# Nanobody variants against a bacterial hemerythrin-like domain-containing protein

The target, a bacterial hemerythrin-like domain-containing protein: MPLIEWDENFSVNIDRIDREHRKLIGLINQLHEAMLEQKAQKAMTAIVTEMVDYAQTHFATEELYMEEFRYPDLDLHRVEHQKFIEKTDELRKRVSQGEFVLSLEVMRFLRDWLKGHILGTDKKYAPFLNENGIT

The starting binder, a nanobody (VHH): EVQLVESGGGLVQAGGSLRLSCAASGFTFSDSDMDWYRQAPGKQRVVVASINSDGFTLYSNSVKGRFTISRDNAKNTVYLQMNSLKPEDTAVYYCAAVDMSDDELGPYYWGQGTQVTVSS

Co-folded model of the target and the binder:
């Protein structure tokens, strides 16, 4: 039933990051459920807003970890973060203005981006940070 | 009800020091990770320091060597000692918490913020 089900393959072996990933997954699942239940525009706007705000905070946490330990690909990682934030901020604005109705295509984009980011891009920093004692 | 209450902000001349405090209640503070964020006028909120429940600290490059985050679990309080303050440190400073006391996902909790103004 949920759009994204957490499993241990998502883990980067850093407890704070794993919990933040689970929260972001949960927000995307809530948005998907709200779309399927045809919730009021105000309710969908609230969920999208929380998702965008949480993503910004979460990315700030990841970037702080990578910056502190001088992860070599931090700048490339930041580019992926910025692209997601720009796309989702546009989504938030359109949903709040009533011009845009969430669709299966939009939800597929969010699912695929988040899974690809966690399982691919975030996994790359995991061995680096773990070797520096971060778990 | 989770509450985070910042204090200790004010007006200070460049080169000066301030110590911010954040009093926490409504969750198991000793199991939480605590952050300090700041938001300059017209800018996004950014993290400047973090301390996890084990006392491990992280700093942004903009404050490393000048700011020190610490916690007192007996008082449920996190601190930010800010030394060698610069005008670019002028911002509203927010305390944030992630409750890690069980395996369930928790939200970020935010305080109301405290203003720090550094005059040249």

The site on the target was mostly helical. It comprised a highly charged stretch from Asp15 to Lys23, a mixed polar and hydrophobic stretch from Tyr54 to Glu68, and the loop residues Gly133 to Thr135. All structures and binding effects described here were computed, and none was measured.

Each variant was made from the best binder so far, called the parent, and compared with it. All mutations were in the binder. Numbering runs sequentially along each chain and follows no antibody scheme.

## CDR2 and the acidic stretch of CDR3

Under Phe56 to Ser, in CDR2, predicted affinity for the target went down. Neither the starting binder nor the variant could be placed reliably on the target, so no contact explained the cost of trading an aromatic ring for a small polar group.

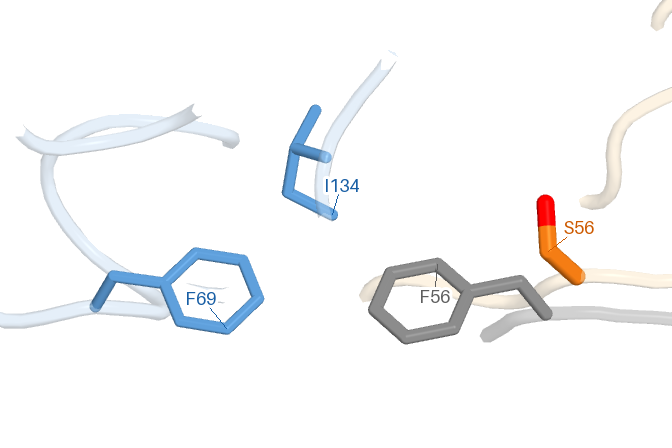
Phe56 to Ser near target Phe69 and Ile134, with the old side chain in gray, the new one in orange and target residues in blue. Throughout, dashed lines are the polar contacts of just the one model drawn; the description keeps to bonds found in a majority of the models.

The modelled interface after Glu104 to Arg, in CDR3, was plausibly less stable. The mutation reversed a charge in an acidic run, but the binding geometry was uncertain before and after, leaving the cause open.

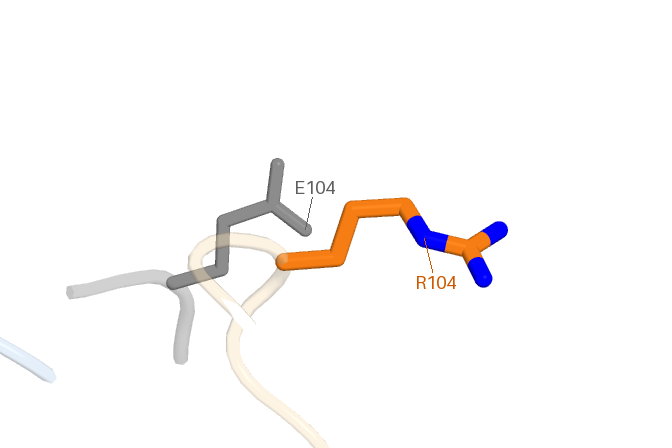
Glu104 to Arg, with the parent laid onto the variant's pose and no target residue near enough to draw.

Carrying Asp103 to Tyr, the binder was predicted to interact more weakly than the parent. An aromatic ring in place of this CDR3 carboxylate still gave no dependable pose to interpret, and the starting binder remained the parent.

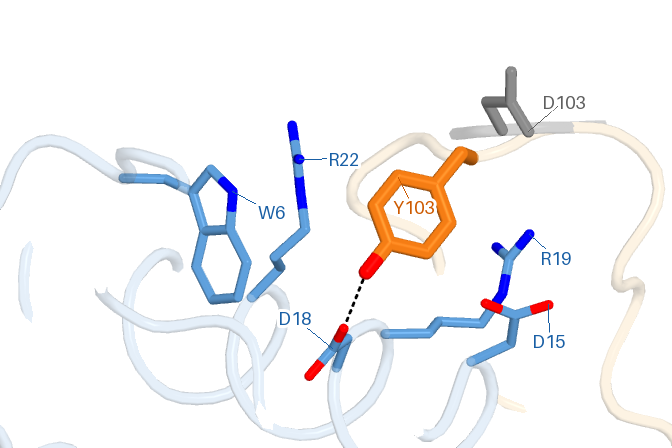
Asp103 to Tyr, with target Trp6, Asp15, Asp18, Arg19 and Arg22.

The variant combining Phe56 to Arg and Asp102 to Gly was predicted to bind far more strongly, and it became the parent. The binder now took a well-defined position. Its Arg56 hydrogen-bonded to the backbone of target Gly133 and lay against target Ile134, while its Gly102 backbone hydrogen-bonded to target Arg19. Arginine plausibly suited the target loop by offering both a polar tip and a long aliphatic stem, although this comparison could not divide the credit between the mutations.

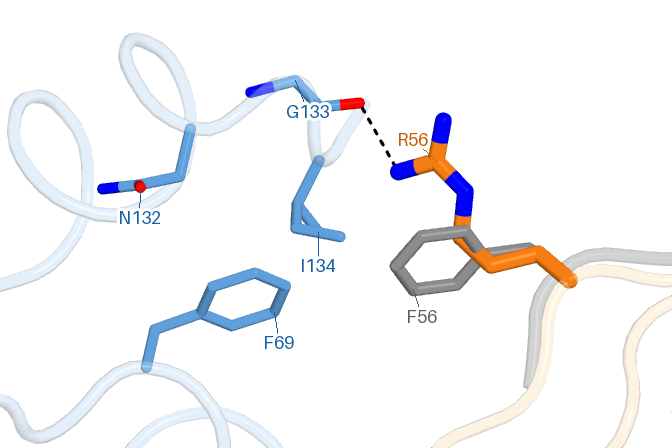
Phe56 to Arg, with target Phe69, Asn132, Gly133 and Ile134.

## Target Arg16 and the neighboring helix

With Asp33 to Thr in CDR1 and Leu58 to Ile in CDR2, computed affinity decreased relative to the parent. Binder Asp33 had formed a salt bridge with target Arg16, which the neutral threonine only grazed. Ile58 kept leucine's contacts with target Leu64, Tyr65 and Glu68 but missed Phe69. Hydrogen bonds also disappeared from the binder's Tyr59 backbone to target Glu68, and from binder Tyr108 to target Glu20 and Thr61. The lost charge pair was a likely contributor, but neither mutation was tested alone, and neither was kept.

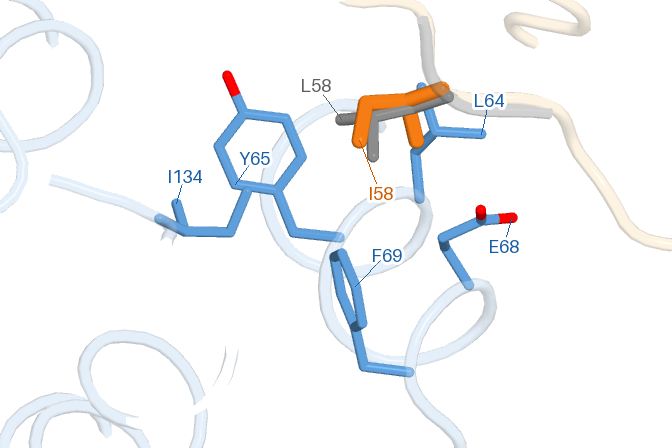
Leu58 to Ile, with target Leu64, Tyr65, Glu68, Phe69 and Ile134.

Introducing Asp35 to Tyr, in CDR1, lowered predicted binding sharply. In the parent, Asp35 also formed a salt bridge with target Arg16, whereas the variant had no reliable placement at all. A bulky neutral ring probably could neither balance the arginine's charge nor fit the space left by aspartate. Asp35 stayed.

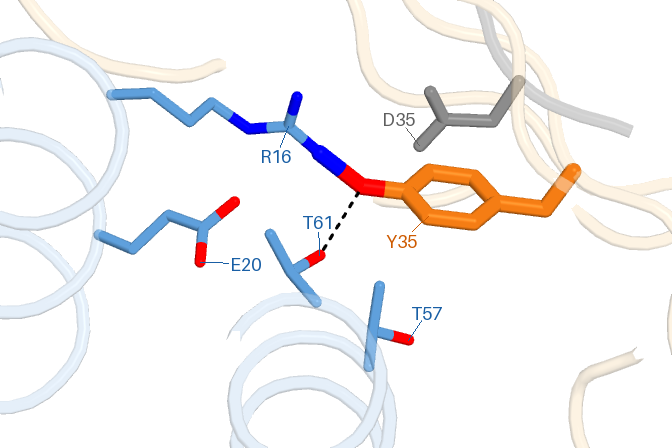
Asp35 to Tyr, with target Arg16, Glu20, Thr57 and Thr61.

Under Ser50 to Ala in CDR2 and Tyr108 to Phe in CDR3, predicted affinity fell steeply. Each mutation removed a hydroxyl. Binder Ser50 had hydrogen-bonded to target Arg16, while alanine merely brushed target Leu64. Phe108 still rested on target Tyr54 and Thr57, but lost tyrosine's hydrogen bonds to target Arg16, Glu20 and Thr61, along with its packing against Glu20. Leaving these polar groups without binder partners may have caused the drop, with each mutation's share unknown. Both were discarded.

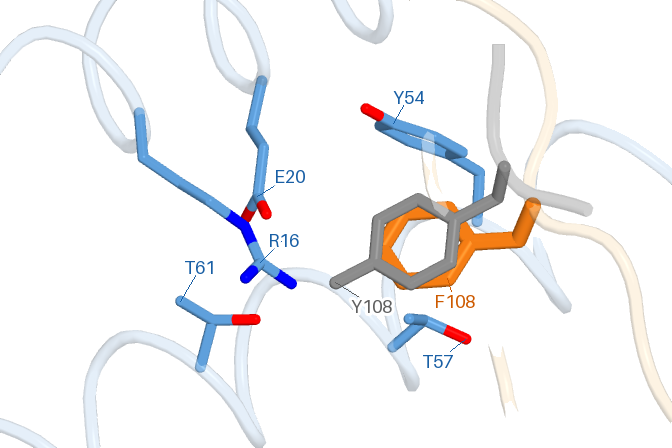
Tyr108 to Phe, with target Arg16, Glu20, Tyr54, Thr57 and Thr61.

## The binder's loops around target Arg19

The modelled interface after Met100 to Tyr, in CDR3, was plausibly less stable. Methionine had lain across target Asp15, Arg16 and Arg19, with its backbone hydrogen-bonded to Arg19. Tyrosine retained only the packing against Arg19, and the backbone bond from binder Gly102 to that residue vanished too. The flexible methionine probably followed this surface better than a rigid ring could, and it was retained.

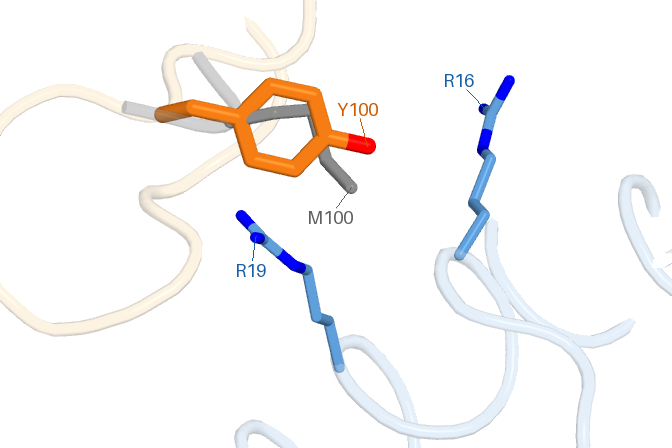
Met100 to Tyr beside target Arg16 and Arg19, with the parent laid onto the variant's pose.

Carrying Gly102 to Asp and Leu105 to Val, the binder formed a predicted interaction that roughly matched the parent's. Binder position 102 hydrogen-bonded to target Arg19 through its backbone, which either residue could supply. Leu105 had leaned on target Arg19 and Lys23, while the shorter valine scarcely reached Arg19. Either that packing mattered little or the aspartate offset its loss. The parent was unchanged.

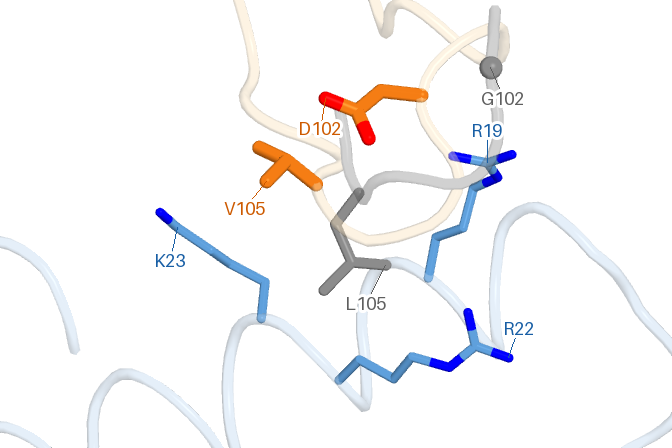
Leu105 to Val and Gly102 to Asp, with target Arg19, Arg22 and Lys23.

The variant with Asp35 to Arg, Leu58 to Lys, Val98 to Ile and Met100 to Leu was expected to bind far less strongly. It could not be positioned with confidence, so only the parent's contacts offered clues. Arg35 put a positive charge where the binder had paired with target Arg16, and Lys58 brought a charge to the largely hydrophobic patch around target Leu64, Tyr65 and Phe69. The CDR3 mutations were chemically milder, altering Val98 at the fringe of target Arg16 and Met100 along target Asp15 to Arg19. Repulsion at position 35 was a plausible but unisolated cause, and the whole set was dropped.

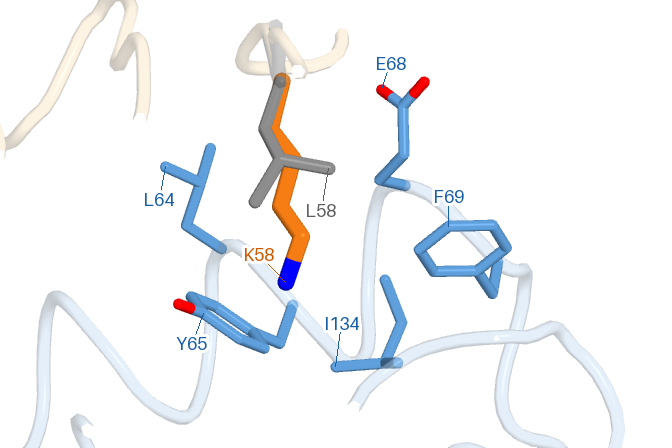
Leu58 to Lys, with the variant laid onto the parent's pose beside target Leu64, Tyr65, Glu68, Phe69 and Ile134.

With Gly102 to Asp and Gly106 to Glu, computed affinity stayed about level with the parent's. Asp102 now made only glancing contact with target Arg19, in place of the backbone bond. Gly106 had had no lasting partner, and glutamate just skimmed target Arg19, Lys23 and Tyr54, forming no salt bridge. Target Arg16 gained packing from binder Val98 but lost its bond to binder Ser50, while target Arg19 gained a backbone bond from binder Asp99 but lost packing from binder Leu105. These exchanges seemed to cancel, and the variant was not carried forward.

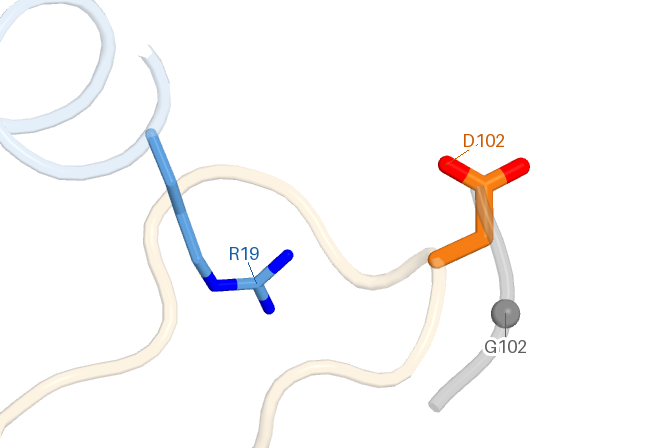
Gly102 to Asp, with target Arg19.

## The CDR2 side of the interface

Introducing Leu58 to Val raised predicted binding, and this variant became the parent. Valine kept the contacts with target Leu64, Tyr65 and Glu68 and gave up Phe69, while binder Lys64, in the framework, came to rest against target Glu68. A smaller hydrophobic side chain may have let this side of the binder settle closer. Isoleucine had touched the same target residues as valine, so the earlier decline more likely reflected its extra bulk or the accompanying Asp33 to Thr than the loss of Phe69.

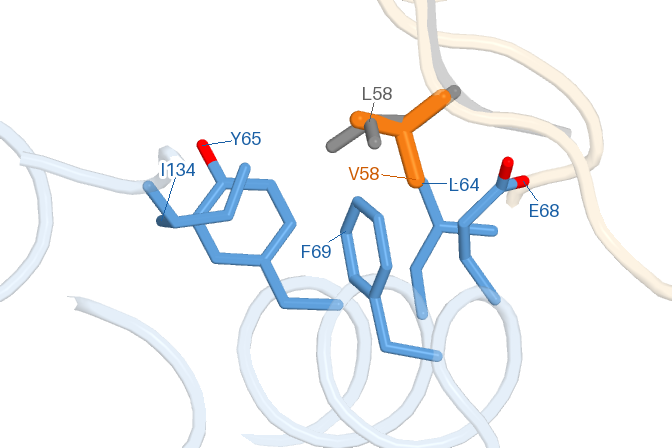
Leu58 to Val, with target Leu64, Tyr65, Glu68, Phe69 and Ile134.

Under Arg56 to Ser, predicted affinity went down by a large margin. Arginine had reached the backbone of target Gly133 and lain against target Ile134, whereas serine made no persistent contact and was presumably too short. This single mutation showed the value of Arg56, which was kept, and suggested that it had contributed much of the gain when it arrived with Asp102 to Gly.

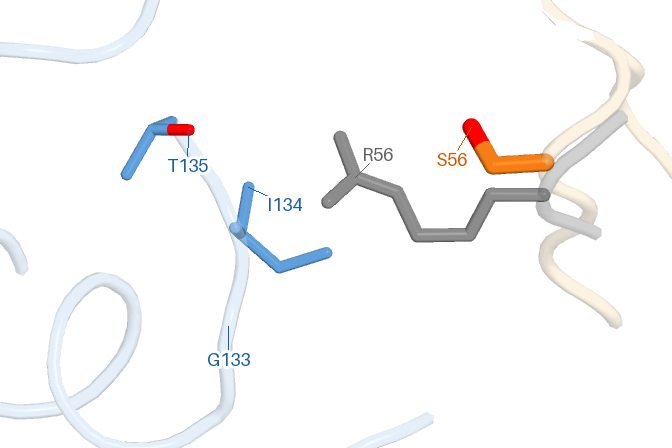
Arg56 to Ser, with target Gly133, Ile134 and Thr135.

## CDR3 beside target Arg22, Lys23 and Tyr54

The modelled interface after Gly106 to Ala was plausibly more stable, and the mutation was carried forward. The residue itself did little: glycine had lightly touched target Lys23 and Tyr54, and alanine only Lys23. Elsewhere, binder Val98 settled against target Arg16, and the backbones of binder Asp99 and Leu105 gained hydrogen bonds to target Arg19 and Lys23, respectively. Binder Arg56 lost its bond to target Gly133, and Leu105 its packing against target Glu20. Alanine allows fewer backbone conformations than glycine, so it may have steadied CDR3 in a shape that suited the helix.

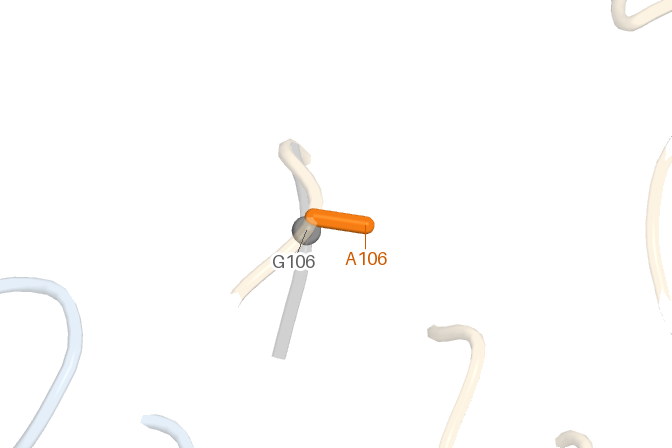
Gly106 to Ala, with no target residue near enough to draw.

Carrying Val98 to Ala, Gly102 to Asp, Leu105 to Val and Pro107 to Asn, the binder was predicted to interact more strongly than the parent, which it replaced. Ala98 largely withdrew from target Arg16, and Asp102 preserved the backbone bond to target Arg19. Where the Leu105 backbone had bonded to target Lys23, that of Val105 bonded to Arg19, and the valine nestled against target Arg22 and Lys23. Asn107 hydrogen-bonded to target Lys23, which proline had only brushed.

Elsewhere, binder Ser50 regained its bond to target Arg16, and the binder's Ala106 backbone bonded to target Tyr54. The binder lost the Asp99 backbone bond to target Arg19, the Met100 packing against target Asp15 and the Tyr108 bond to target Arg16. The loop appeared to have refitted as a whole, so no single mutation could be credited.

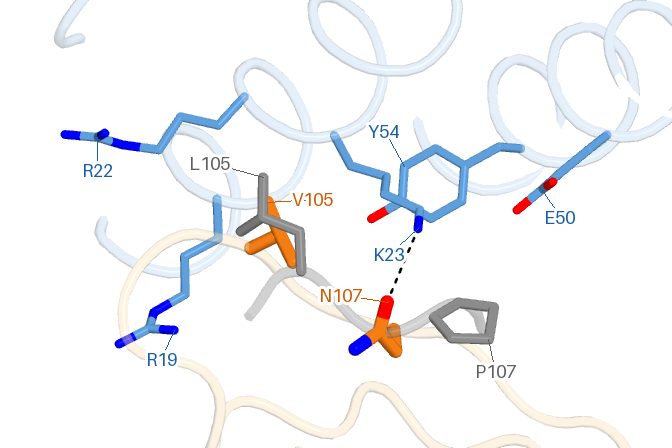
Leu105 to Val and Pro107 to Asn, with target Arg19, Arg22, Lys23, Glu50 and Tyr54.

The Tyr108 to Asn variant was predicted to bind less strongly and was set aside. In this parent, tyrosine made no hydrogen bonds to the target but covered target Tyr54 and Thr57, and asparagine reached only Tyr54. Binder Val105 also lost its backbone bond to target Arg19, and new packing between binder Arg56 and target Gly133 did not compensate. The ring's breadth therefore seemed useful in itself.

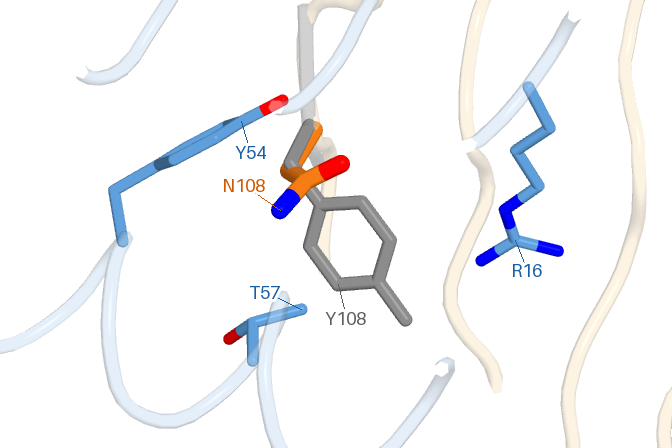
Tyr108 to Asn, with target Arg16, Tyr54 and Thr57.

With Glu104 to Val, computed affinity approximately matched the parent's. Glutamate had made only faint contact with target Arg19 and Arg22, so there was no salt bridge to lose. Valine sat against Arg22 without evident net benefit, and Glu104 stayed.

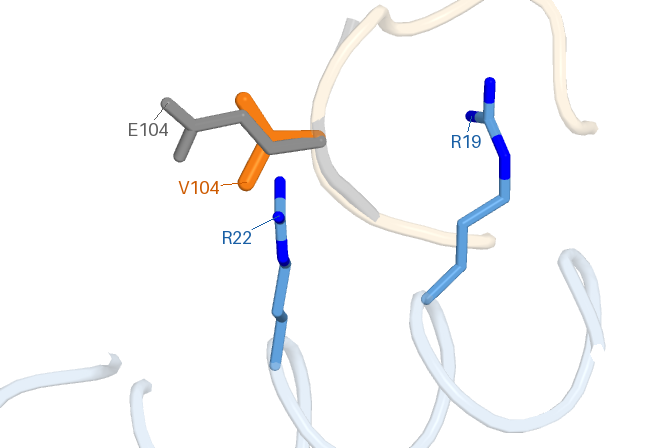
Glu104 to Val, with target Arg19 and Arg22.

## The whole interface

The highest-ranked design of the series: EVQLVESGGGLVQAGGSLRLSCAASGFTFSDSDMDWYRQAPGKQRVVVASINSDGRTVYSNSVKGRFTISRDNAKNTVYLQMNSLKPEDTAVYYCAAADMSDDEVANYYWGQGTQVTVSS

It differed from the start by Phe56 to Arg, Leu58 to Val, Val98 to Ala, Leu105 to Val, Gly106 to Ala and Pro107 to Asn, position 102 having returned to Asp. Its interface was confidently modelled, and its predicted binding was far better than that of the start.

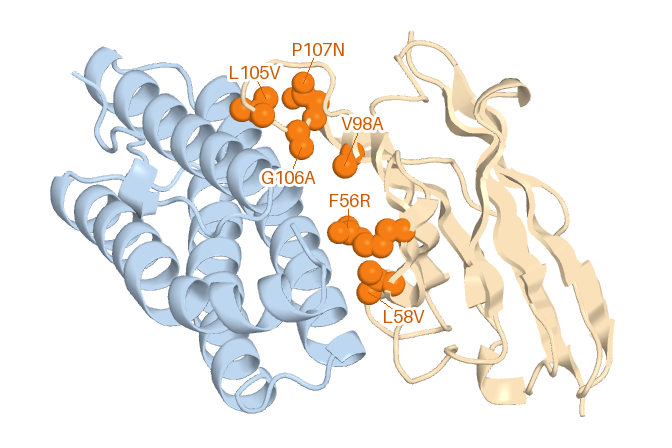
The final complex, with the target in pale blue, the binder in pale orange and side chains that differ from the start as orange spheres.

The predictions favored an acidic, polar setting for target Arg16, with salt bridges from binder Asp33 and Asp35 and a hydrogen bond from binder Ser50. In CDR2, they favored a long arginine at 56 to reach target Ile134, and a compact hydrophobic valine at 58 against target Leu64, Tyr65 and Glu68. The binder's Tyr59 backbone and Lys64 also held target Glu68. Its framework residues Tyr37, Val47, Asn61 and Trp110 lined the same helix, though their importance went untested.

In CDR3, the predictions favored a flexible methionine at 100, alanine over glycine at 106, and tyrosine at 108 across target Tyr54 and Thr57. Target Arg19 was hydrogen-bonded by the binder's backbone at 100, 102 and 105, so loop shape seemed to matter more there than added negative charge. Binder Val105 and Asn107, facing target Lys23, were favored as part of a combined change, while positions 102 and 104 allowed some variety.

The predictions weighed against a bulky ring at binder position 35 or 100 and against a short polar side chain at 56 or 108. They also disfavored the combinations that neutralized Asp33, made position 35 positive, or removed the hydroxyls of Ser50 and Tyr108 together.